The starting design is a 63-residue minibinder with three helices, set against a NadR/Ttd14 AAA domain-containing protein from unclassified Candidatus Melainabacteria. All structures and binding effects described here are inferred by computation, not observed.

Target sequence: MLNKSPKRIVIIGSAGVGKTTLLNNLKKKIDLKTIPETAREICNQSGYKSIYEIKDPDKFRFLVLNEQIKFEEKYKEFLSDRSTIDCWVHWVRWSWNIKRTFESENYFKLAYAQALKYSDIIYIPRMFKSKDDGFRWSDEDYQRQVDRLFREILLEWELTKRTFIVESKNLKDRVKEVMKYLKSY

Starting binder sequence: DDKELRDFVFFLMDIILDYEDNDDDSDEEDEELAKEAFEIIEEILSRYFPNEPITRILLRVLR

A model of the two together, with the target as the first chain:
Amino acid sequence: MLNKSPKRIVIIGSAGVGKTTLLNNLKKKIDLKTIPETAREICNQSGYKSIYEIKDPDKFRFLVLNEQIKFEEKYKEFLSDRSTIDCWVHWVRWSWNIKRTFESENYFKLAYAQALKYSDIIYIPRMFKSKDDGFRWSDEDYQRQVDRLFREILLEWELTKRTFIVESKNLKDRVKEVMKYLKSY
Amino acid sequence: DDKELRDFVFFLMDIILDYEDNDDDSDEEDEELAKEAFEIIEEILSRYFPNEPITRILLRVLR
Repeated sequence: MLNKSPKRIVIIGSAGVGKTTLLNNLKKKIDLKTIPETAREICNQSGYKSIYEIKDPDKFRFLVLNEQIKFEEKYKEFLSDRSTIDCWVHWVRWSWNIKRTFESENYFKLAYAQALKYSDIIYIPRMFKSKDDGFRWSDEDYQRQVDRLFREILLEWELTKRTFIVESKNLKDRVKEVMKYLKSY
Repeated sequence: DDKELRDFVFFLMDIILDYEDNDDDSDEEDEELAKEAFEIIEEILSRYFPNEPITRILLRVLR
């Protein structure tokens, strides 16, 4: 059965795997509106240097989620750096509150419903990193933790059939893989 | 306090992930450490976060 739905293409994965670089090269070959990393755009517009300056991180996470959905619905067809899947993964990683009853469920419902509309999920998994001195493994540990959450959430949400896993480390080959995938039916 | 429990859970998760990454080189002591880490994670999540999505997700992933 041919898929005739709108092209809602998202690039997902842990921080530092190369999502933005891949998007910037794909947009030269695909005539679609692009959605840049929404959290970074909001921080830039607000004058914050990083998300760590935010007083209410959960309120910021809802702002990011709502802005992502807003642009996805505005453009209808797009190529996005990150997605509402990324939003949910980061909520799961960071938003822990013993007293909370409904915020996580509300966040989940919005992110999940939106993710079901994606036509193609381009997943860049964690790259192997074999050797570092002991002072850098906290970033690698974080990347590994988040990468494992992506894998589980793709499975839980039954999105694996729409997911193309990027295998190459080289940018030129990544672009070729993704373009071949997107041209197939 | 919630953040301290979160950080501790992910510290324990790293112990389990280290074991999984190196299972060809691991021994009985490494396997037991990973099992103990999971048991502690399960106790923390069940006691303090029984209805949070992280509990369902982590117990599924790490089991």

The binder's V9, F10, L45, F49, I54 and L58 gather around target W96, a loop residue. Acidic side chains on binder helix 1 face the target's R144 and R148, while arginines on helix 3 pair with its E152 and E156. Each mutant derives from, and is compared with, the best design so far, called the parent.

The first mutant carries L17F, replacing a helix 1 leucine that rests on target R144. Under this edit, the predicted interface becomes far weaker. No reliable bound arrangement emerges, so contacts cannot explain the loss, and the parent stands.

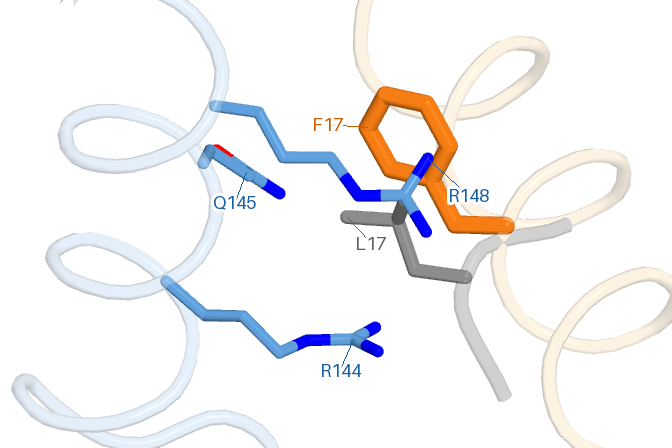
L17F beside target R144, Q145 and R148, with the old side chain gray, the new one orange and target residues blue. Throughout, dashed lines are the polar contacts of just the one model drawn; only those that persist from model to model count as bonds in the text.

R6K, D18S and R56K alter residues that touch target W94 and W96, R144, and E156, respectively. This mutant shows a large loss of predicted affinity and cannot be placed with confidence. Serine is uncharged and lysine offers fewer hydrogen bonds than arginine, so several polar links may weaken together.

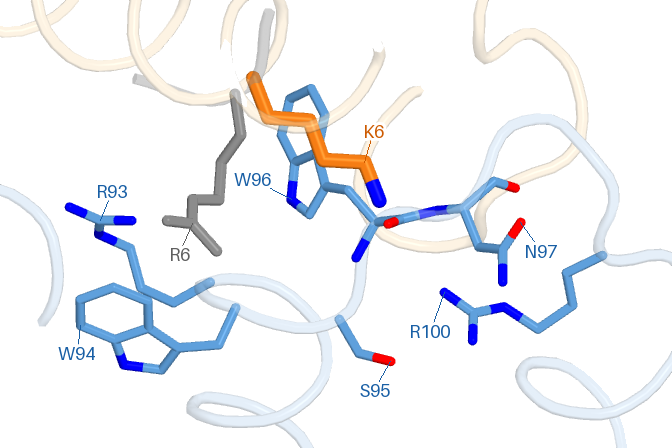
R6K overlaid on the parent's pose, near target R93, W94 and W96.

The next mutant combines F10W, D14Y and I57R. In the parent, F10 lies against target R93, W96 and Q145, D14 meets target D141, R144 and Q145, and I57 touches target V92. Together the edits sharply decrease predicted affinity, leaving no dependable pose. Crowding or a charge on a nonpolar patch could be responsible.

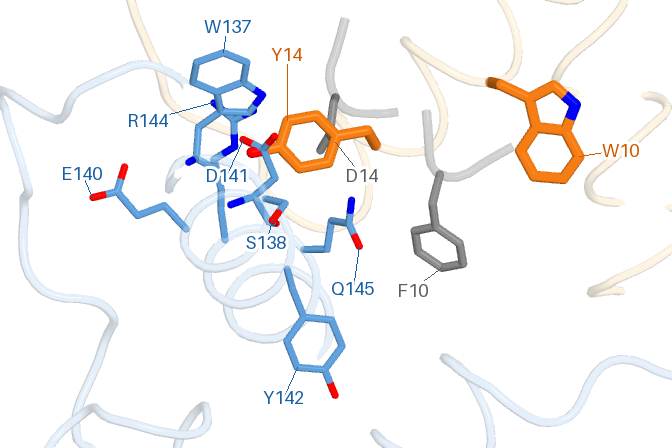
D14Y and F10W overlaid on the parent's pose, near target D141, R144 and Q145.

D18Q, E52A and R56K change the binder's partners for target R144, S104 and E156, respectively. Computed affinity worsens greatly. K56 keeps the salt bridge to target E156, but Q18 only grazes target D141 and R144, and A52 makes no lasting contact. The lost salt bridge at 18 and hydrogen bond at 52 are plausible causes, though neither is isolated.

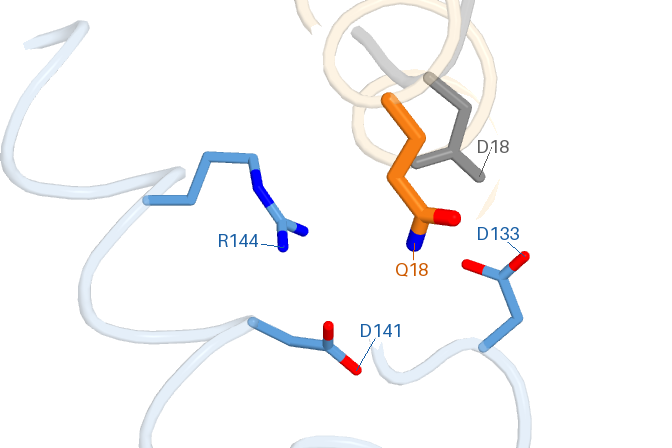
D18Q with target D133, D141 and R144.

D14S, I54L and V61R replace the aspartate paired with target R144, the isoleucine on target V92 and W96, and the valine on target R148 and E152. Modelled engagement falls far below the parent's. S14 keeps a hydrogen bond to target Q145 without the salt bridge, and L54 retains its neighbours. R61 pairs with target E152 while binder R60 loses it, suggesting that the arginines compete.

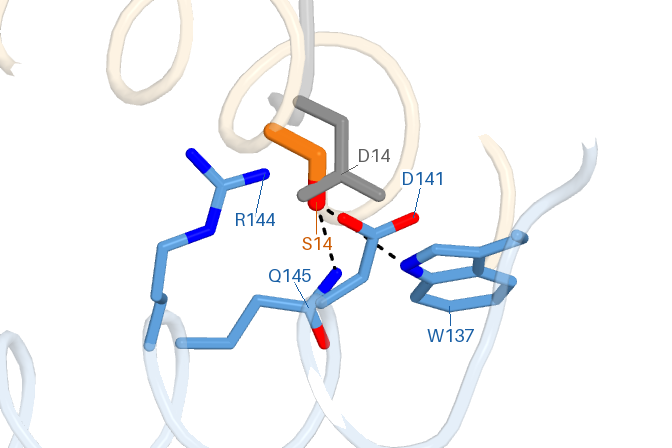
D14S with target W137, D141, R144 and Q145.

R6E and I54A come next. Binder R6 lies on target W94 and W96, near the like charge of R93, and I54 covers target V92 and W96. Under these edits, the interface is predicted to weaken. E6 gains a salt bridge to target R93 but gives up arginine's hydrogen bond to the W94 backbone, and A54 no longer reaches W96. The new charge pair apparently cannot repay the losses.

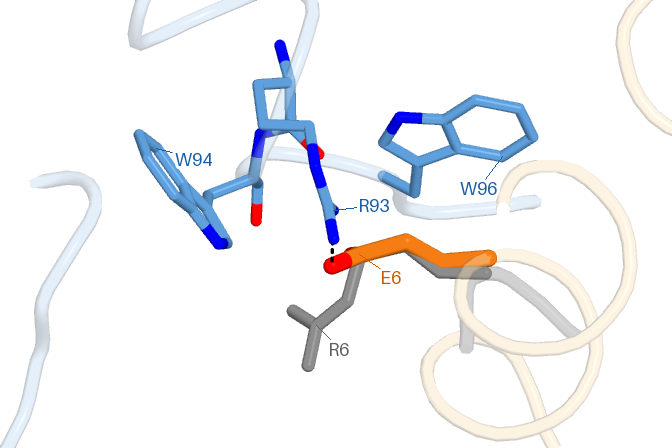
R6E with target R93, W94 and W96.

F10W, E52M and P53I alter the ring on target R93, W96 and Q145 and the loop residues meeting target S104 and W88. Predicted affinity is about level, and the parent is retained. W10 adds target L149 and a hydrogen bond to the R93 backbone, M52 touches target T101, and I53 lies on target W88 and F108. Packing lost at binder M13 and R60 may offset these gains.

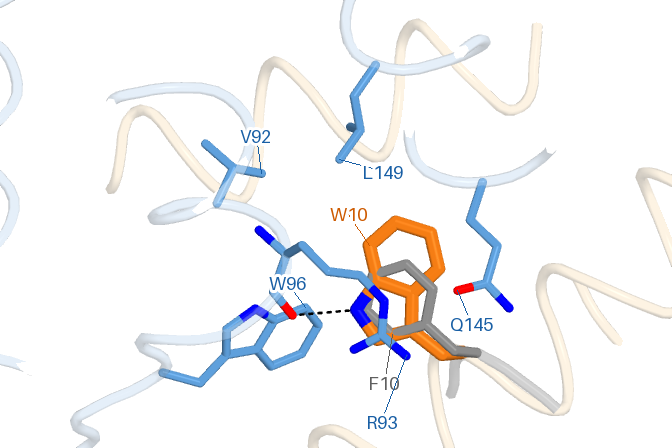
F10W with target R93, W96, Q145 and L149.

I57L shifts the branch point of a helix 3 side chain that touches target V92. The change decreases predicted affinity, even though L57 also reaches target L149, E152 and I153. Elsewhere, binder D2 loses its hydrogen bond to the backbone of target I98, hinting at a shifted fit, but the contacts give no clear explanation.

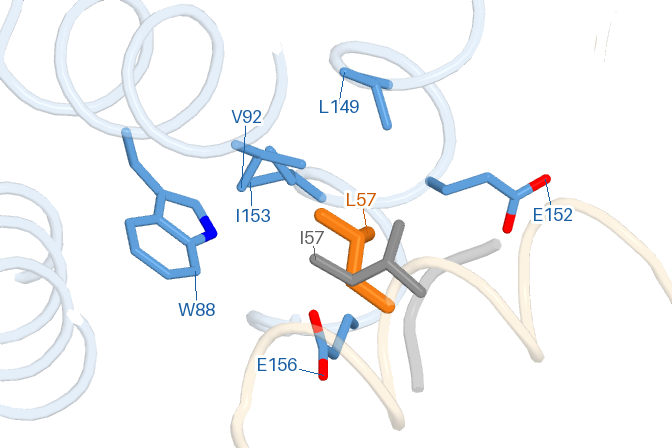
I57L with target V92, L149, E152 and I153.

L17F and I54F place rings where leucine meets target R144 and isoleucine meets target V92 and W96. Computed affinity improves, and this mutant becomes the parent. F17 spreads across target R144, Q145 and R148, F54 stays on V92 and W96, and binder D21 gains a salt bridge to R148. Aromatic faces suit both arginine and tryptophan. Since L17F alone fares so poorly, F54 may seat the binder in a way that accommodates F17.

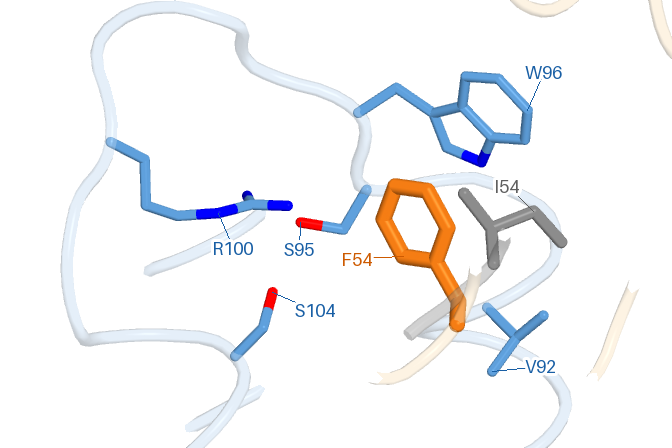
I54F with target V92, S95, W96, R100 and S104.

F17L, F54E and I57V remove both new rings and shorten an isoleucine that now touches target W88, I153 and E156. Predicted engagement is reduced relative to the parent. L17 keeps the same neighbours, E54 hydrogen-bonds to target W91 and S104, and V57 retains only target I153. Burying a carboxylate beside target V92 and W96 may cost more than those bonds return, although the other edits could contribute.

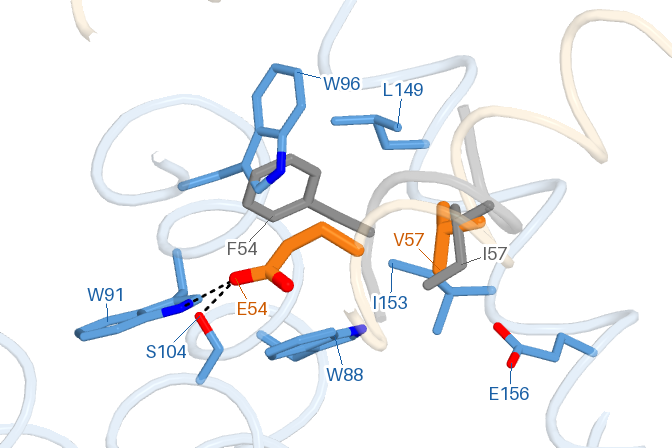
F54E and I57V with target W88, W91, W96, S104 and I153.

L58I changes a helix 3 leucine that sits on target V92 and W96 in this parent. Under this edit, the modelled interface becomes stronger, and I58 is carried forward. It touches target W96, while binder V61 gains target L149 and binder I57 leaves target E156. Branching nearer the backbone may settle the helix more favorably, though these small differences do not establish that.

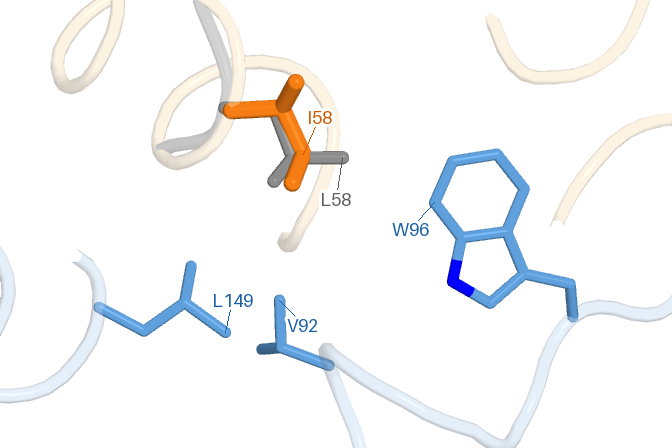
L58I with target V92, W96 and L149.

F49L removes a ring from the binder loop, where it lies along target W96, N97 and I98. The result is a large predicted loss of affinity. L49 still meets W96 and I98 but not N97, and binder L5 and Y48 both leave I98. The broader phenylalanine probably supports this target loop better than leucine can.

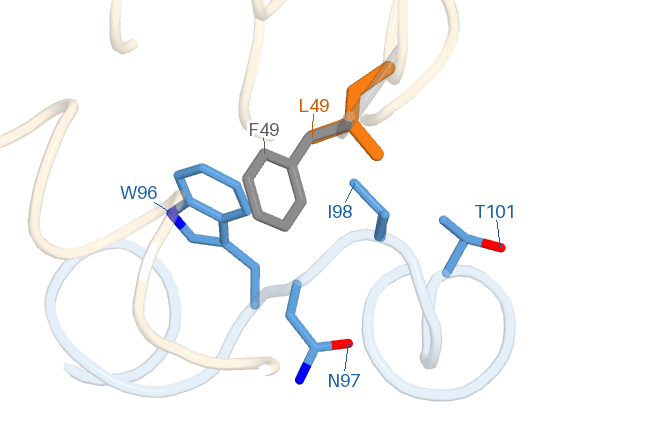
F49L with target W96, N97, I98 and T101.

D21W and R60I replace the aspartate paired with target R144 and R148 and the arginine paired with target E152. These changes greatly decrease predicted affinity, and no convincing complex is found. Neither new side chain can form a salt bridge, so lost charge pairing is a likely cause, though each edit's share is unknown.

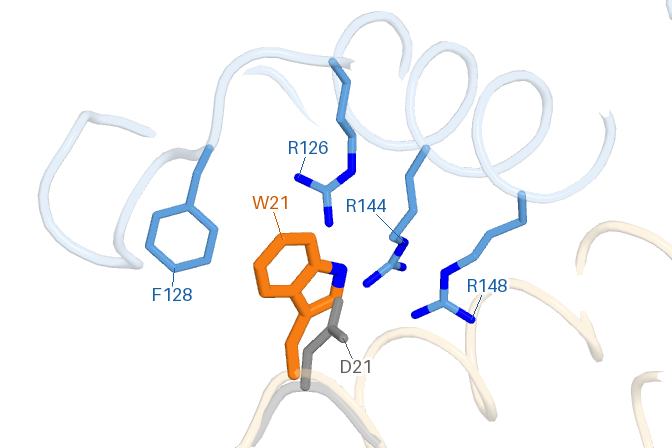
D21W overlaid on the parent's pose, near target R126, F128, R144 and R148.

In the mutant with D14N, I41V and L62A, only the first edit replaces a steady interface residue, the aspartate meeting target D141, R144 and Q145. Predicted affinity improves, and all three edits enter the parent. N14 gives up the salt bridge to R144 but still touches D141 and hydrogen-bonds to Q145, while binder E52 gains a hydrogen bond to target T101. The neutral amide may relieve repulsion from D141. However, serine makes the same contacts in an earlier, unsuccessful combination, and V41 and A62, though still without steady target contact, could act through the fold.

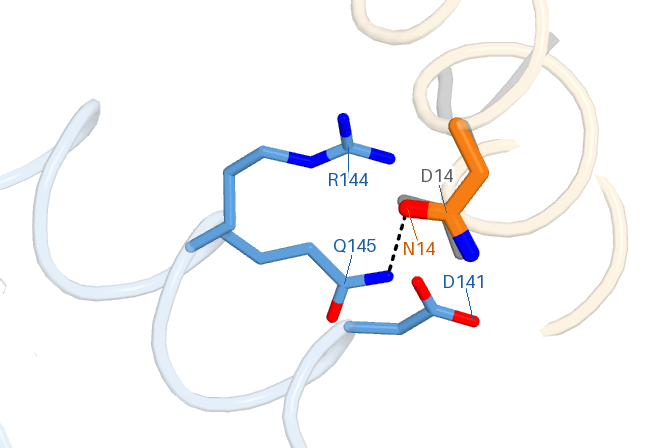
D14N with target D141, R144 and Q145.

F49W, N51K and I58Y alter the ring on target W96 and I98, an asparagine skimming target T101 and E105, and the isoleucine now on target V92 and W96. Modelled engagement drops steeply. W49 keeps its partners, K51 finds no stable one, and Y58 adds target L149, while binder F10 loses target Q145 and binder E52 its bond to target T101. The larger rings may displace their neighbours around W96.

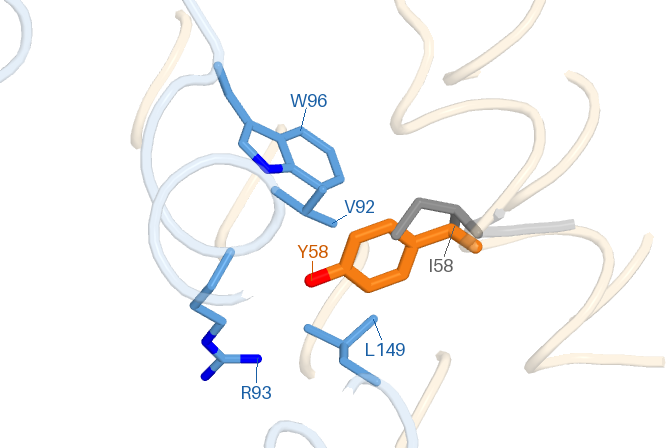
I58Y with target V92, R93, W96 and L149.

I57F enlarges a side chain lodged among target W88, V92 and I153. Under this edit, the interface is expected to become much weaker, and the binder has no trustworthy placement. Taken with I57L, this suggests a site that favors the shape of isoleucine over nonpolar bulk alone.

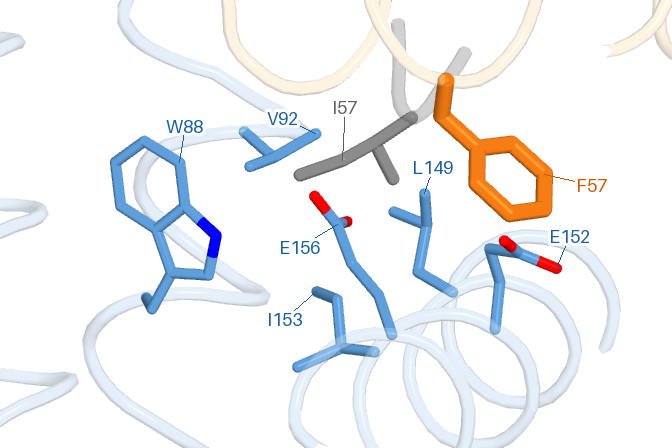
I57F overlaid on the parent's pose, near target W88, V92, L149 and I153.

E20V replaces a helix 1 glutamate that forms a salt bridge with target R148. Predicted affinity is essentially unchanged, so the parent stays. V20 has no persistent contact with the target. The bridge may be dispensable because binder D21 also pairs with R148.

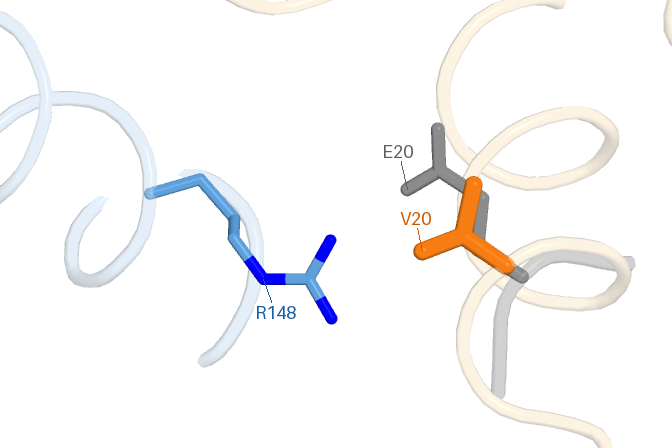
E20V with target R148.

F10E puts an acid in place of the ring lying against target R93, W96 and Q145. The change severely decreases predicted affinity and yields no credible pose. Any attraction to R93 is probably outweighed by losing aromatic packing and bringing a charge against W96.

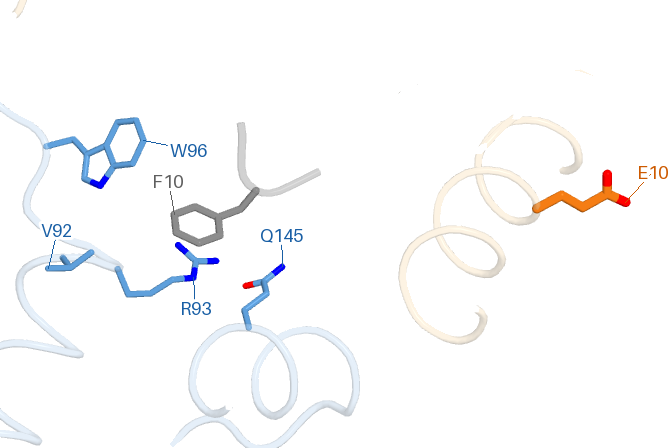
F10E overlaid on the parent's pose, near target V92, R93, W96 and Q145.

The best design overall carries D14N, L17F, I41V, I54F, L58I and L62A. Its interface is modelled with confidence, and it is predicted to bind far better than the starting design.

Final binder sequence: DDKELRDFVFFLMNIIFDYEDNDDDSDEEDEELAKEAFEIVEEILSRYFPNEPFTRIILRVAR

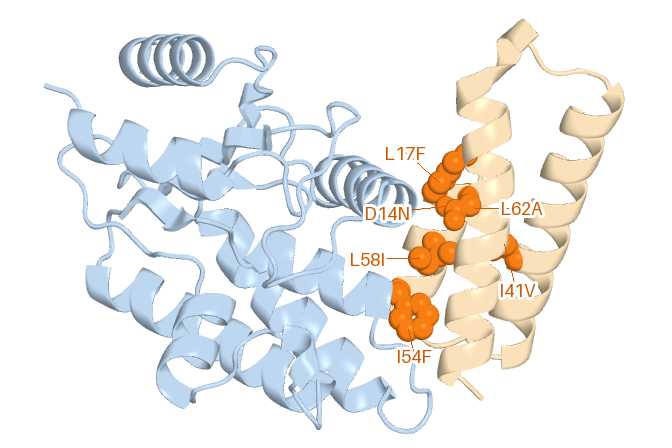
The final complex, with the target pale blue, the binder pale orange and side chains that differ from the start as orange spheres.

Against this target, the predictions favor a closely fitted nonpolar surface around W96 and V92. The binder supplies it with V9 and L45, phenylalanines at 10, 49 and 54, and isoleucines at 57 and 58, with I57 also reaching target W88 and I153. Shape appears to matter more than added contacts: leucine is inferior at 49, 57 and 58, as is phenylalanine at 57. Tryptophan at 10 is tolerated in one combination, whereas every mutant placing a charge at 10, 54 or 57 fares worse.

Around this patch, the predictions favor complementary polar groups. Binder D18 and D21 face the target's R144 and R148 pair, binder R56 and R60 face its E156 and E152, and binder R6 and E52 hydrogen-bond to its W94 backbone and T101. The best design also has a neutral amide at 14, beside target D141 and Q145. These preferences rest on combined edits, while the acid at 20 is individually expendable. Phenylalanine at 17 can cover the target's arginines, but is favored only in designs that also have F54. The changes to avoid, on these predictions, are charging or overfilling the nonpolar patch and stripping several surrounding polar links at once.